The binding site on this PASTA domain-containing protein from Micromonosporaceae posed a mixed chemical problem. One loop presented nonpolar side chains among polar ones, with acidic and basic residues close by, and any polar group that a binder covers needs a partner to replace the water it loses.

Target sequence: MAGIGAIVGGDSTPEASAKPSAQAVAAPAVTSVAPTTPVAPTTTAASPTAPVTTAPVPPPAPTTVVMPNLVGMNAAVAEDKLKQLGLTNIRFGSQDPNDTFVVLPQNWTVTKQSHKKGTKVGLDELVVLTCTKQR

Starting design, an 80-residue minibinder: SLRERNRRFVRESSAGLVEQFEAATAGTDDVGEWLGIRARFVRNANEDVGDVPPSRRPLYYRLQEVTLRRIDRIIARRAQ

This is the structural model for those sequences.
Amino acid sequence: MAGIGAIVGGDSTPEASAKPSAQAVAAPAVTSVAPTTPVAPTTTAASPTAPVTTAPVPPPAPTTVVMPNLVGMNAAVAEDKLKQLGLTNIRFGSQDPNDTFVVLPQNWTVTKQSHKKGTKVGLDELVVLTCTKQR
Amino acid sequence: SLRERNRRFVRESSAGLVEQFEAATAGTDDVGEWLGIRARFVRNANEDVGDVPPSRRPLYYRLQEVTLRRIDRIIARRAQ
């Protein structure tokens, strides 16, 4: 692809030199785990039932989330909302005959969702958002 | 770090586009049809990038390049 020429004109970000930093990305994934552990379980008990904190209960194994209504939502916003709920397996599909690929979700509107609103969905379960292109 | 956010964007969006390619090709076992679907990706991506402000287009061209490399690897592996 010829897009490289435009990038070179951009400035000091020759992508060729930045590639080595990809290794560093793998390492940081570990650090984001520690900081948020203690907050949610204790704070929800604004009225701490007496021995509610006797043991920090390990998180329950199966986690599901309730599918929100995404129809009519911008696909990028819908994806972000699903990720905030903890869903990790999200796919877009196009209902448009001339535009098979959702390349820029921000240019698309969700028209259907594979799981109806209110349905419990496992965090690893595939969610497909059917979309139509905005112009 | 804006650069790290951009790299994550490319990595994650490319993975999603590869999944769309796999879904679109799941109903066919014909290399010619896989190549046609690849060509459709290129056309769709070029049309979408045209709506991107010029200052952001280099990021989206990189997304296309990364995605095409992965698609071509899949096609080559399946054809073997």
């Amino acid at each position: 692809m010829a897009g490289i020429g435009a990038i070179v004109g951009g400035d000091s970000t020759p992508e060729a030199s930045a590639k080595p930093s990809a290794q560093a990305v793998a390492a940081p994934a570990v650090t984001s785990v520690a900081p948020t552990t203690p907050v949610a379980p204790t704070t929800t008990a604004a009225s701490p039932t007496a021995p509610v904190t006797t043991a920090p209960v390990p998180p329950p194994a199966p986690t599901t989330v309730v599918m929100p209504n995404l129809v009519g939502m911008n696909a990028a916003v819908a994806e972000d909302k699903l990720k905030q709920l903890g869903l990790t397996n999200i796919r877009f599909g196009s209902q448009d005959p001339n535009d098979t690929f959702v390349v820029l979700p921000q240019n698309w509107t969700v028209t259907k969702q594979s799981h109806k609103k209110g349905t419990k969905v496992g965090l690893d379960e595939l969610v497909v958002l059917t979309c139509t292109k905005q112009r | 770090s804006l650069r790290e956010r951009n790299r994550r964007f490319v990595r994650e969006s490319s993975a999603g586009l590869v999944e769309q390619f796999e879904a679109a090709t799941a109903g066919t076992d014909d290399v010619g049809e896989w190549l046609g679907i690849r060509a459709r990706f290129v056309r769709n991506a070029n049309e979408d990038v045209g709506d991107v402000p010029p200052s952001r287009r280099p990021l989206y061209y990189r997304l296309q390049e990364v995605t095409l490399r992965r698609i071509d690897r899949i096609i080559a592996r399946r054809a073997q």

Nothing was measured in a lab: the structures were computed, and each effect was judged from the predicted interface. Each variant was made from the running best and ranked against it.

## Variant 1: R3M and F41W

Binder Arg3 in helix 1 became methionine, and Phe41 in helix 2 became tryptophan. The starting design could not be placed reliably on the target, so neither had contacts to describe. The changes rendered the binder less potent in its predicted binding. The variant had no reliable placement either, leaving the loss unexplained, and the start remained the running best.

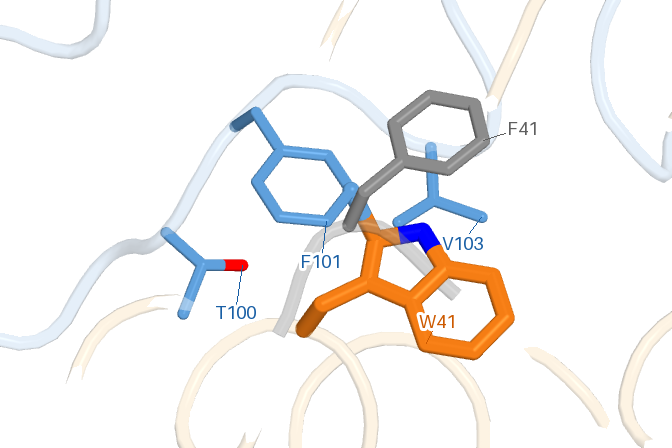
F41W near target Thr100, Phe101 and Val103, with the old side chain gray, the new one orange and the target's residues blue. Only one of the repeated predictions is pictured each time, with dashes for its possible hydrogen bonds; a bond that most other predictions lack is treated as absent in the text.

## Variant 2: R62N

Binder Arg62 in helix 3, also without assignable contacts, became the shorter, uncharged asparagine. Predicted affinity following R62N turned out about the same. The binder's position stayed uncertain, and the change was not kept.

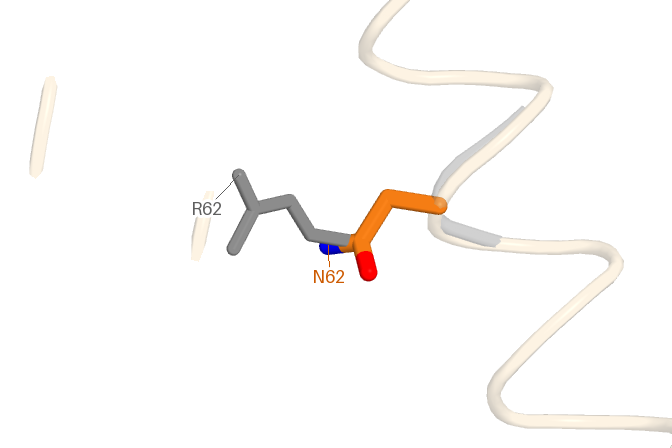
R62N, with no target residue close enough to draw.

## Variant 3: F21M

A flexible methionine replaced binder Phe21 in helix 1, whose partners were likewise unknown. In the modelled complex, F21M was roughly affinity-neutral and was set aside. With neither design docked convincingly, the tie said little about what this position needed.

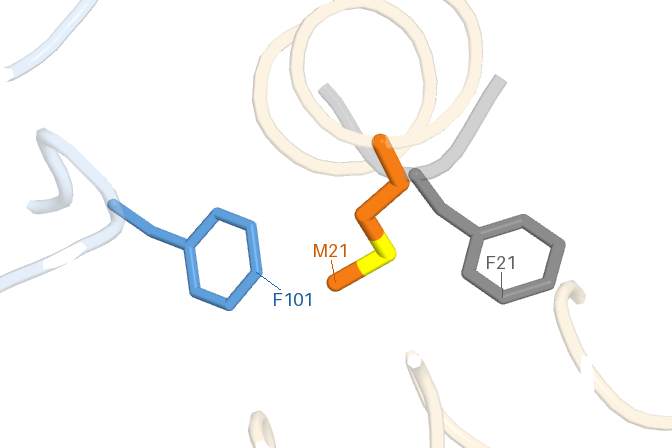
F21M beside target Phe101.

## Variant 4: A24L and D51L

Leucines replaced binder Ala24 in helix 1 and Asp51 in helix 2, neither of which had defined contacts. Predicted affinity increased greatly relative to the running best, and both changes were carried forward.

The binder now took up a well-defined position. Its Leu24 lay against target Thr100 and Phe101, while Leu51 only grazed target Asn107. Leucine at 24 plausibly covered nonpolar surface beyond an alanine's reach, but removing the charge at 51 may also have helped, and neither change was tested alone.

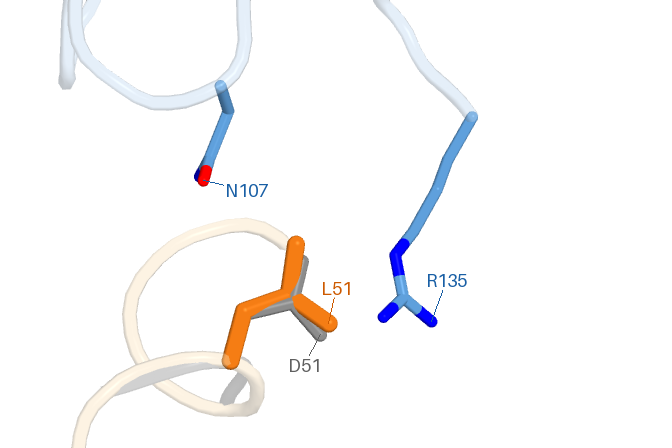
D51L near target Asn107 and Arg135.

## Variant 5: V52A

Binder Val52, a loop residue that brushed target Leu104, was trimmed to alanine. The prediction was that with V52A the binder would bind better, and the change was kept. Ala52 had no consistent contact with the target, so the contacts did not explain the gain. A smaller, unbranched side chain may have suited the binder's own loop.

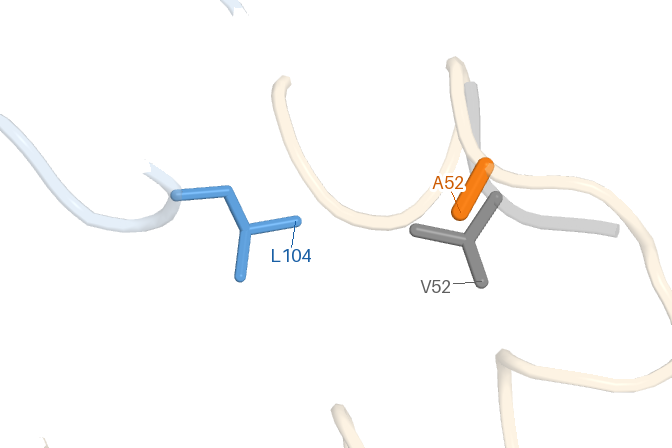
V52A near target Leu104.

## Variant 6: A23K

Binder Ala23 in helix 1, which rested against target Arg91, became lysine. A23K left the binder less potent in its predicted binding and was dropped.

The lysine put a positive charge close to that of target Arg91, and the binder shifted, with its Asp48 gaining packing and a hydrogen bond to target Asn107. Repulsion between the two basic side chains probably outweighed those additions.

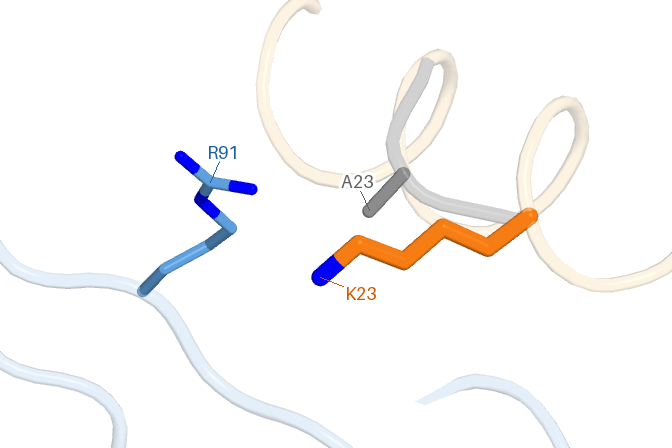
A23K beside target Arg91.

## Variant 7: E47Q, D48P and Y60S

In binder helix 2, Glu47 had formed a salt bridge with target Lys133 while lying near the like-charged target Asp99. Binder Asp48 had also paired with that lysine, packed against target Val103 and Leu104, and hydrogen-bonded to target Trp108 and the Leu104 backbone. Binder Tyr60 in helix 3 had touched target Leu104 and hydrogen-bonded to target Gln106. Computed affinity following the three changes turned out far lower.

The variant lost its defined placement and was discarded. Proline lacks a carboxylate and tends to break helices, making D48P a reasonable suspect. However, glutamine also gave up a salt bridge and serine an aromatic ring, so the loss could not be assigned to one change.

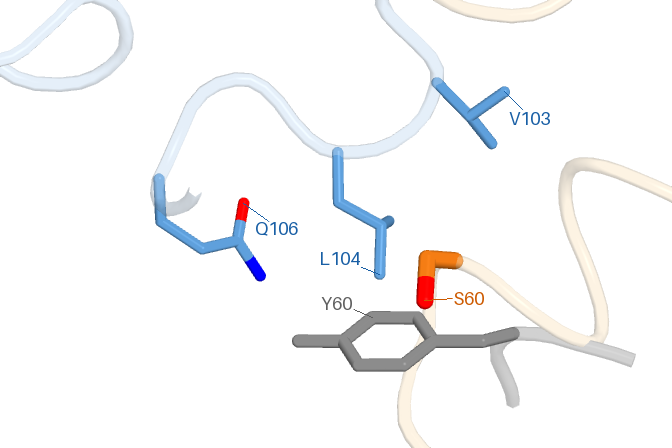
Y60S overlaid on the earlier complex, near target Val103, Leu104 and Gln106.

## Variant 8: I37Y

Binder Ile37 in helix 2, in contact with target Phe101, became tyrosine. For the modelled complex, I37Y was a strongly affinity-enhancing change, and it joined the running best.

Tyr37 settled against target Thr100, and binder Arg40, one helical turn away, gained contact with target Phe101. The broad, flat ring probably let this part of the helix fit the target loop more closely than the branched isoleucine had.

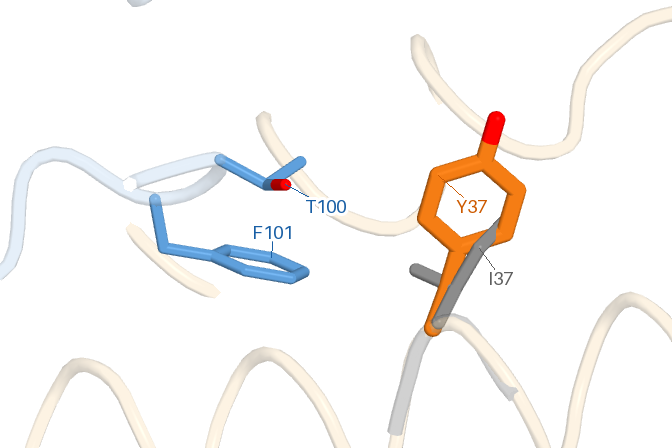
I37Y beside target Thr100 and Phe101.

## Variant 9: F21V and N44Y

Binder Phe21 had packed against target Phe101. Binder Asn44 in helix 2 had touched target Asp99 and hydrogen-bonded to the backbone of target Asn98, Thr100 and Phe101. With valine and tyrosine in their places, predicted affinity decreased sharply relative to the running best.

No dependable placement remained, and neither change was kept. Asparagine's compact amide can both donate and accept hydrogen bonds, in a geometry that tyrosine was unlikely to reproduce. Shrinking position 21 may also have uncovered part of target Phe101.

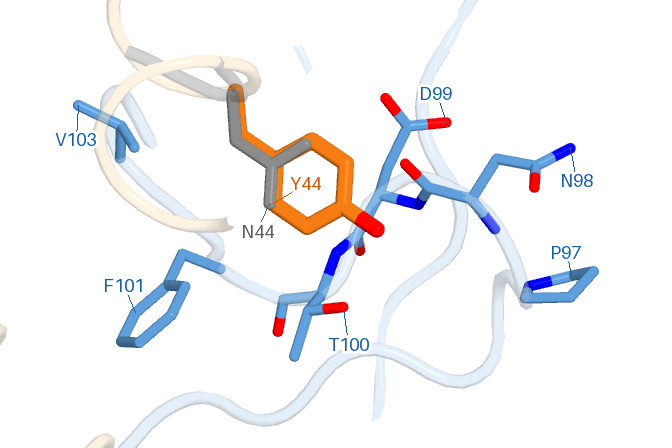
N44Y overlaid on the earlier complex, with the target loop from Pro97 to Phe101 and Val103.

## Variant 10: V49I

Binder Val49 in helix 2, in marginal contact with target Leu104, grew by one carbon to isoleucine. With V49I, the binder was expected to bind about equally well, and the running best stood. Ile49 still only skimmed that leucine, so it probably buried little extra surface. A new hydrogen bond from binder Asp48 to the backbone of target Val103 brought no evident benefit.

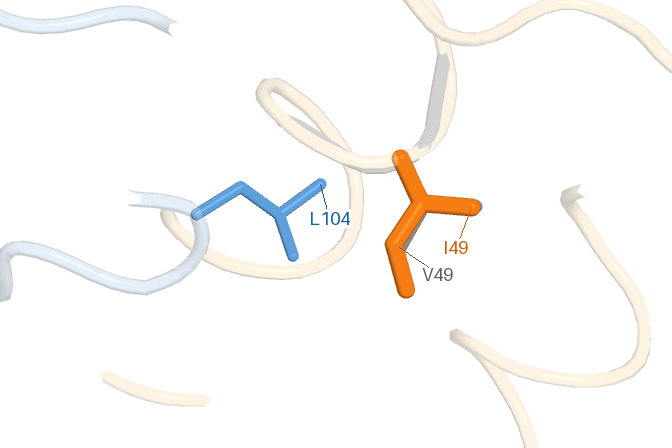
V49I near target Leu104.

## Variant 11: E47D

Binder Glu47, paired with target Lys133 and close to target Asp99, was shortened to aspartate. E47D rendered the binder neither clearly more nor less potent in its predicted binding, so the running best was unchanged. Asp47 lost the salt bridge and stayed near the target's negative charge. That bridge apparently contributed little, as is common for ion pairs that compete with water.

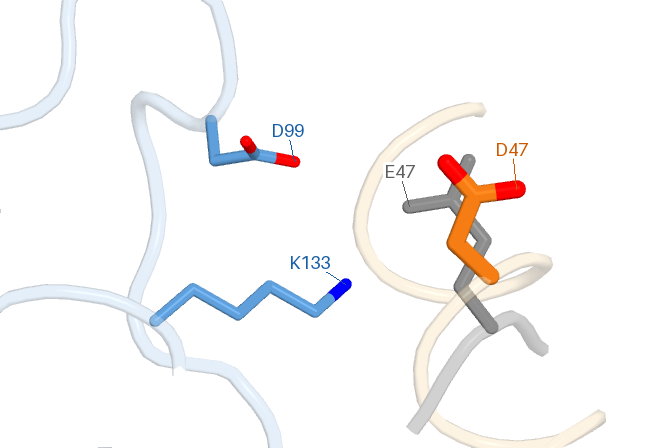
E47D with target Asp99 and Lys133.

## Variant 12: L17V and R40K

Binder Leu17 in helix 1 had touched target Val103, and binder Arg40 had lain along target Thr100 and Phe101. Modelled affinity following their replacement by valine and lysine turned out essentially unchanged, and the pair was not kept.

Val17 reached both Phe101 and Val103 of the target, while Lys40 retained only Thr100. Binder Glu19 gained packing against target Arg91, but binder Leu24 lost target Thr100, and binder Ala45 and Asp48 lost target Val103. The gains and losses may have cancelled.

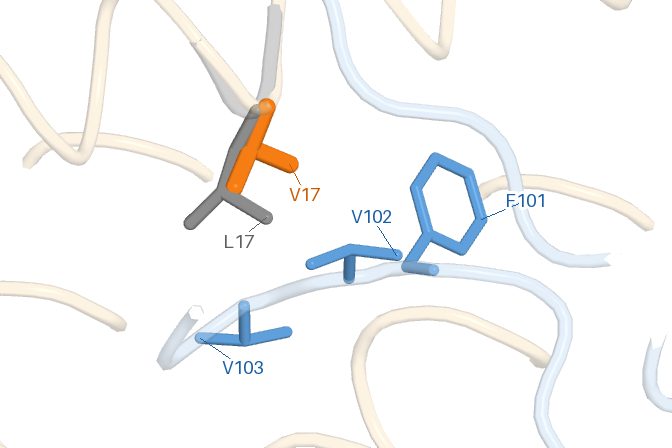
L17V near target Phe101, Val102 and Val103.

## Variant 13: E19A, E47D and V49I

Binder Glu19 in helix 1, which lightly touched target Ile90 and Arg91, became alanine. The earlier changes to binder Glu47, near target Asp99 and Lys133, and Val49, at the edge of target Leu104, were repeated alongside it. In the computed complex the combination was affinity-enhancing, and all three were carried forward.

Ala19 packed against target Arg91, Asp47 again lacked the salt bridge, and Ile49 remained peripheral. Since E47D and V49I had each been neutral alone, E19A was the likeliest contributor, perhaps because a small, helix-favoring residue fitted closer to the arginine. It was not tested alone, so a joint effect remained possible.

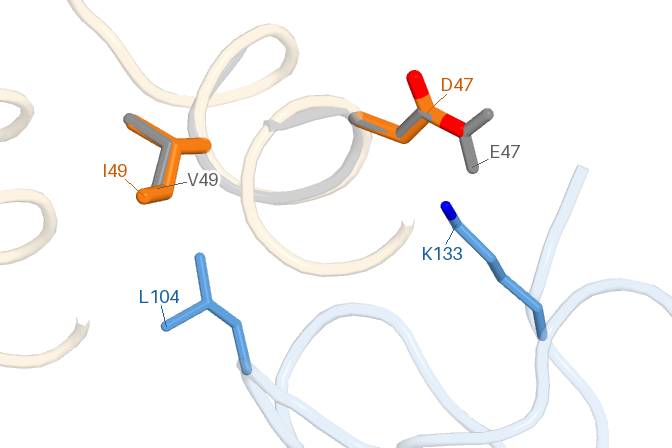
E47D and V49I with target Leu104 and Lys133.

## Variant 14: L2Y, N44W and D48V

Binder Leu2 in helix 1 had only glancing contact with target Glu15, whereas binder Asn44 held the target loop's backbone. Binder Asp48 had polar links to target Leu104, Asn107, Trp108 and Lys133. For this variant, predicted affinity fell far below that of the running best.

The binder could no longer be placed with confidence, and the changes were dropped. Tryptophan was probably too bulky for the asparagine's place, and valine's side chain cannot form hydrogen bonds. Those changes seemed likelier causes than L2Y, though their shares were unknown.

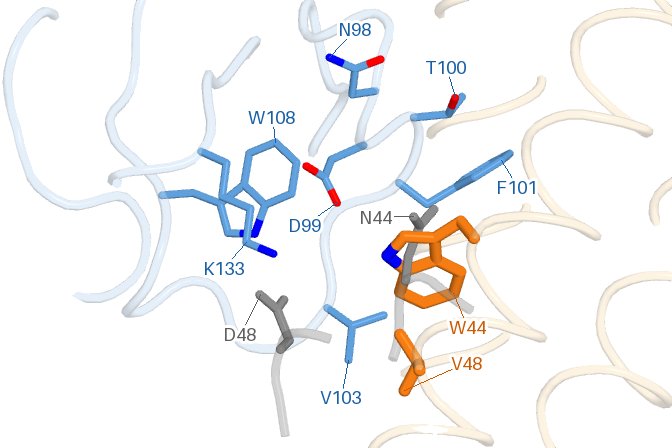
N44W and D48V with target Asn98 to Phe101, Val103, Trp108 and Lys133.

## Variant 15: Y37F

Binder Tyr37, by now touching both Thr100 and Phe101 of the target, lost its hydroxyl. With Y37F, the binder was predicted to bind about as well as before, and tyrosine stayed. Phe37 kept both contacts despite a shift in the binder's position. This suggested that the earlier gain from I37Y came mainly from the aromatic ring.

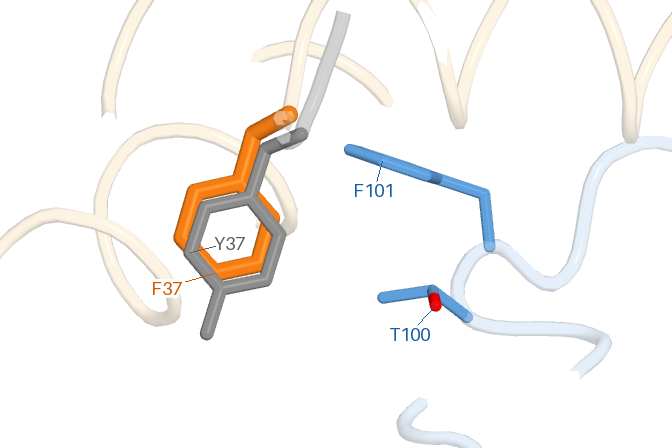
Y37F beside target Thr100 and Phe101.

## Variant 16: R40F

Binder Arg40, which packed against target Thr100 and Phe101 and hydrogen-bonded to the threonine, became phenylalanine. R40F left the binder's predicted potency about where it was, and was not adopted.

Phe40 preserved the packing without the hydrogen bond. The binder shifted, and its Asn44 lost the bond to the backbone of target Asn98. Covering the loop seemed to matter more at position 40 than carrying a charge.

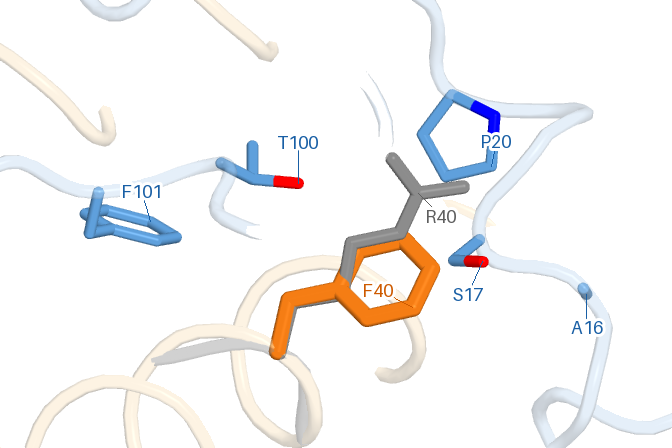
R40F with target Thr100 and Phe101, along with target Ala16, Ser17 and Pro20.

## Variant 17: R3F, L17F and N44F

Three binder residues became phenylalanine. Arg3 had no persistent target contact, Leu17 lay against target Val103, and Asn44 bonded to the backbone of target Asn98, Thr100 and Phe101. Predicted affinity following these changes turned out far lower, and they were discarded.

The variant had no trustworthy docking position. Phenylalanine could not supply the hydrogen bonds of Asn44, a likely cause, although crowding at position 17 was also possible. Every variant with an aromatic residue at 44 ranked far worse, but each carried other changes too.

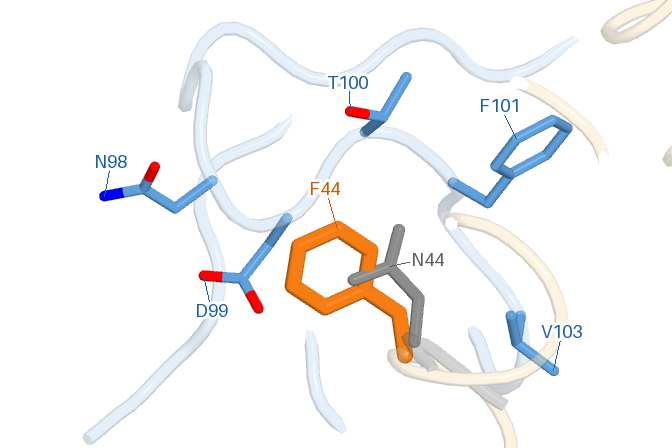
N44F overlaid on the earlier complex, near target Asn98, Asp99, Thr100, Phe101 and Val103.

## The overall best

Variant 13 was the overall best, with a confidently predicted interface and a ranking far above the start. It carried E19A, A24L, I37Y, E47D, V49I, D51L and V52A.

Final sequence: SLRERNRRFVRESSAGLVAQFEALTAGTDDVGEWLGYRARFVRNANDDIGLAPPSRRPLYYRLQEVTLRRIDRIIARRAQ

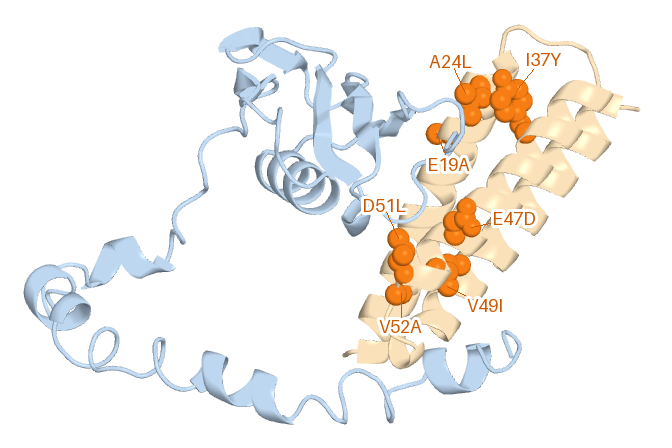
The whole final complex, with the target pale blue, the binder pale orange and the side chains that differ from the start as orange spheres.

## What this target wants from a binder

The predictions favored nonpolar cover for target Thr100, Phe101 and Val103, supplied by binder Leu17, Phe21, Leu24, Tyr37, Phe41 and Ala45. The clearest single preference was for an aromatic ring at 37, with or without a hydroxyl. Leucines at 24 and 51 were favored as a pair, and position 40 accepted either arginine or phenylalanine.

They also favored compact polar side chains that bond to the target's backbone, chiefly binder Asn44 and Asp48, with the latter also engaging target Asn107, Trp108 and Lys133. In the final model, binder Gln20 bonded to the backbone of target Val102, binder Tyr60 to target Gln106, and binder Glu12 paired with target Lys83, though none was tested alone. Alanines suited binder positions 19 and 23, facing target Arg91, and loop position 52, while 47 and 49 tolerated conservative changes.

The predictions argued against a positive charge at binder position 23 and, on the evidence of combined changes, against aromatic residues at 44 or giving up the carboxylate at 48.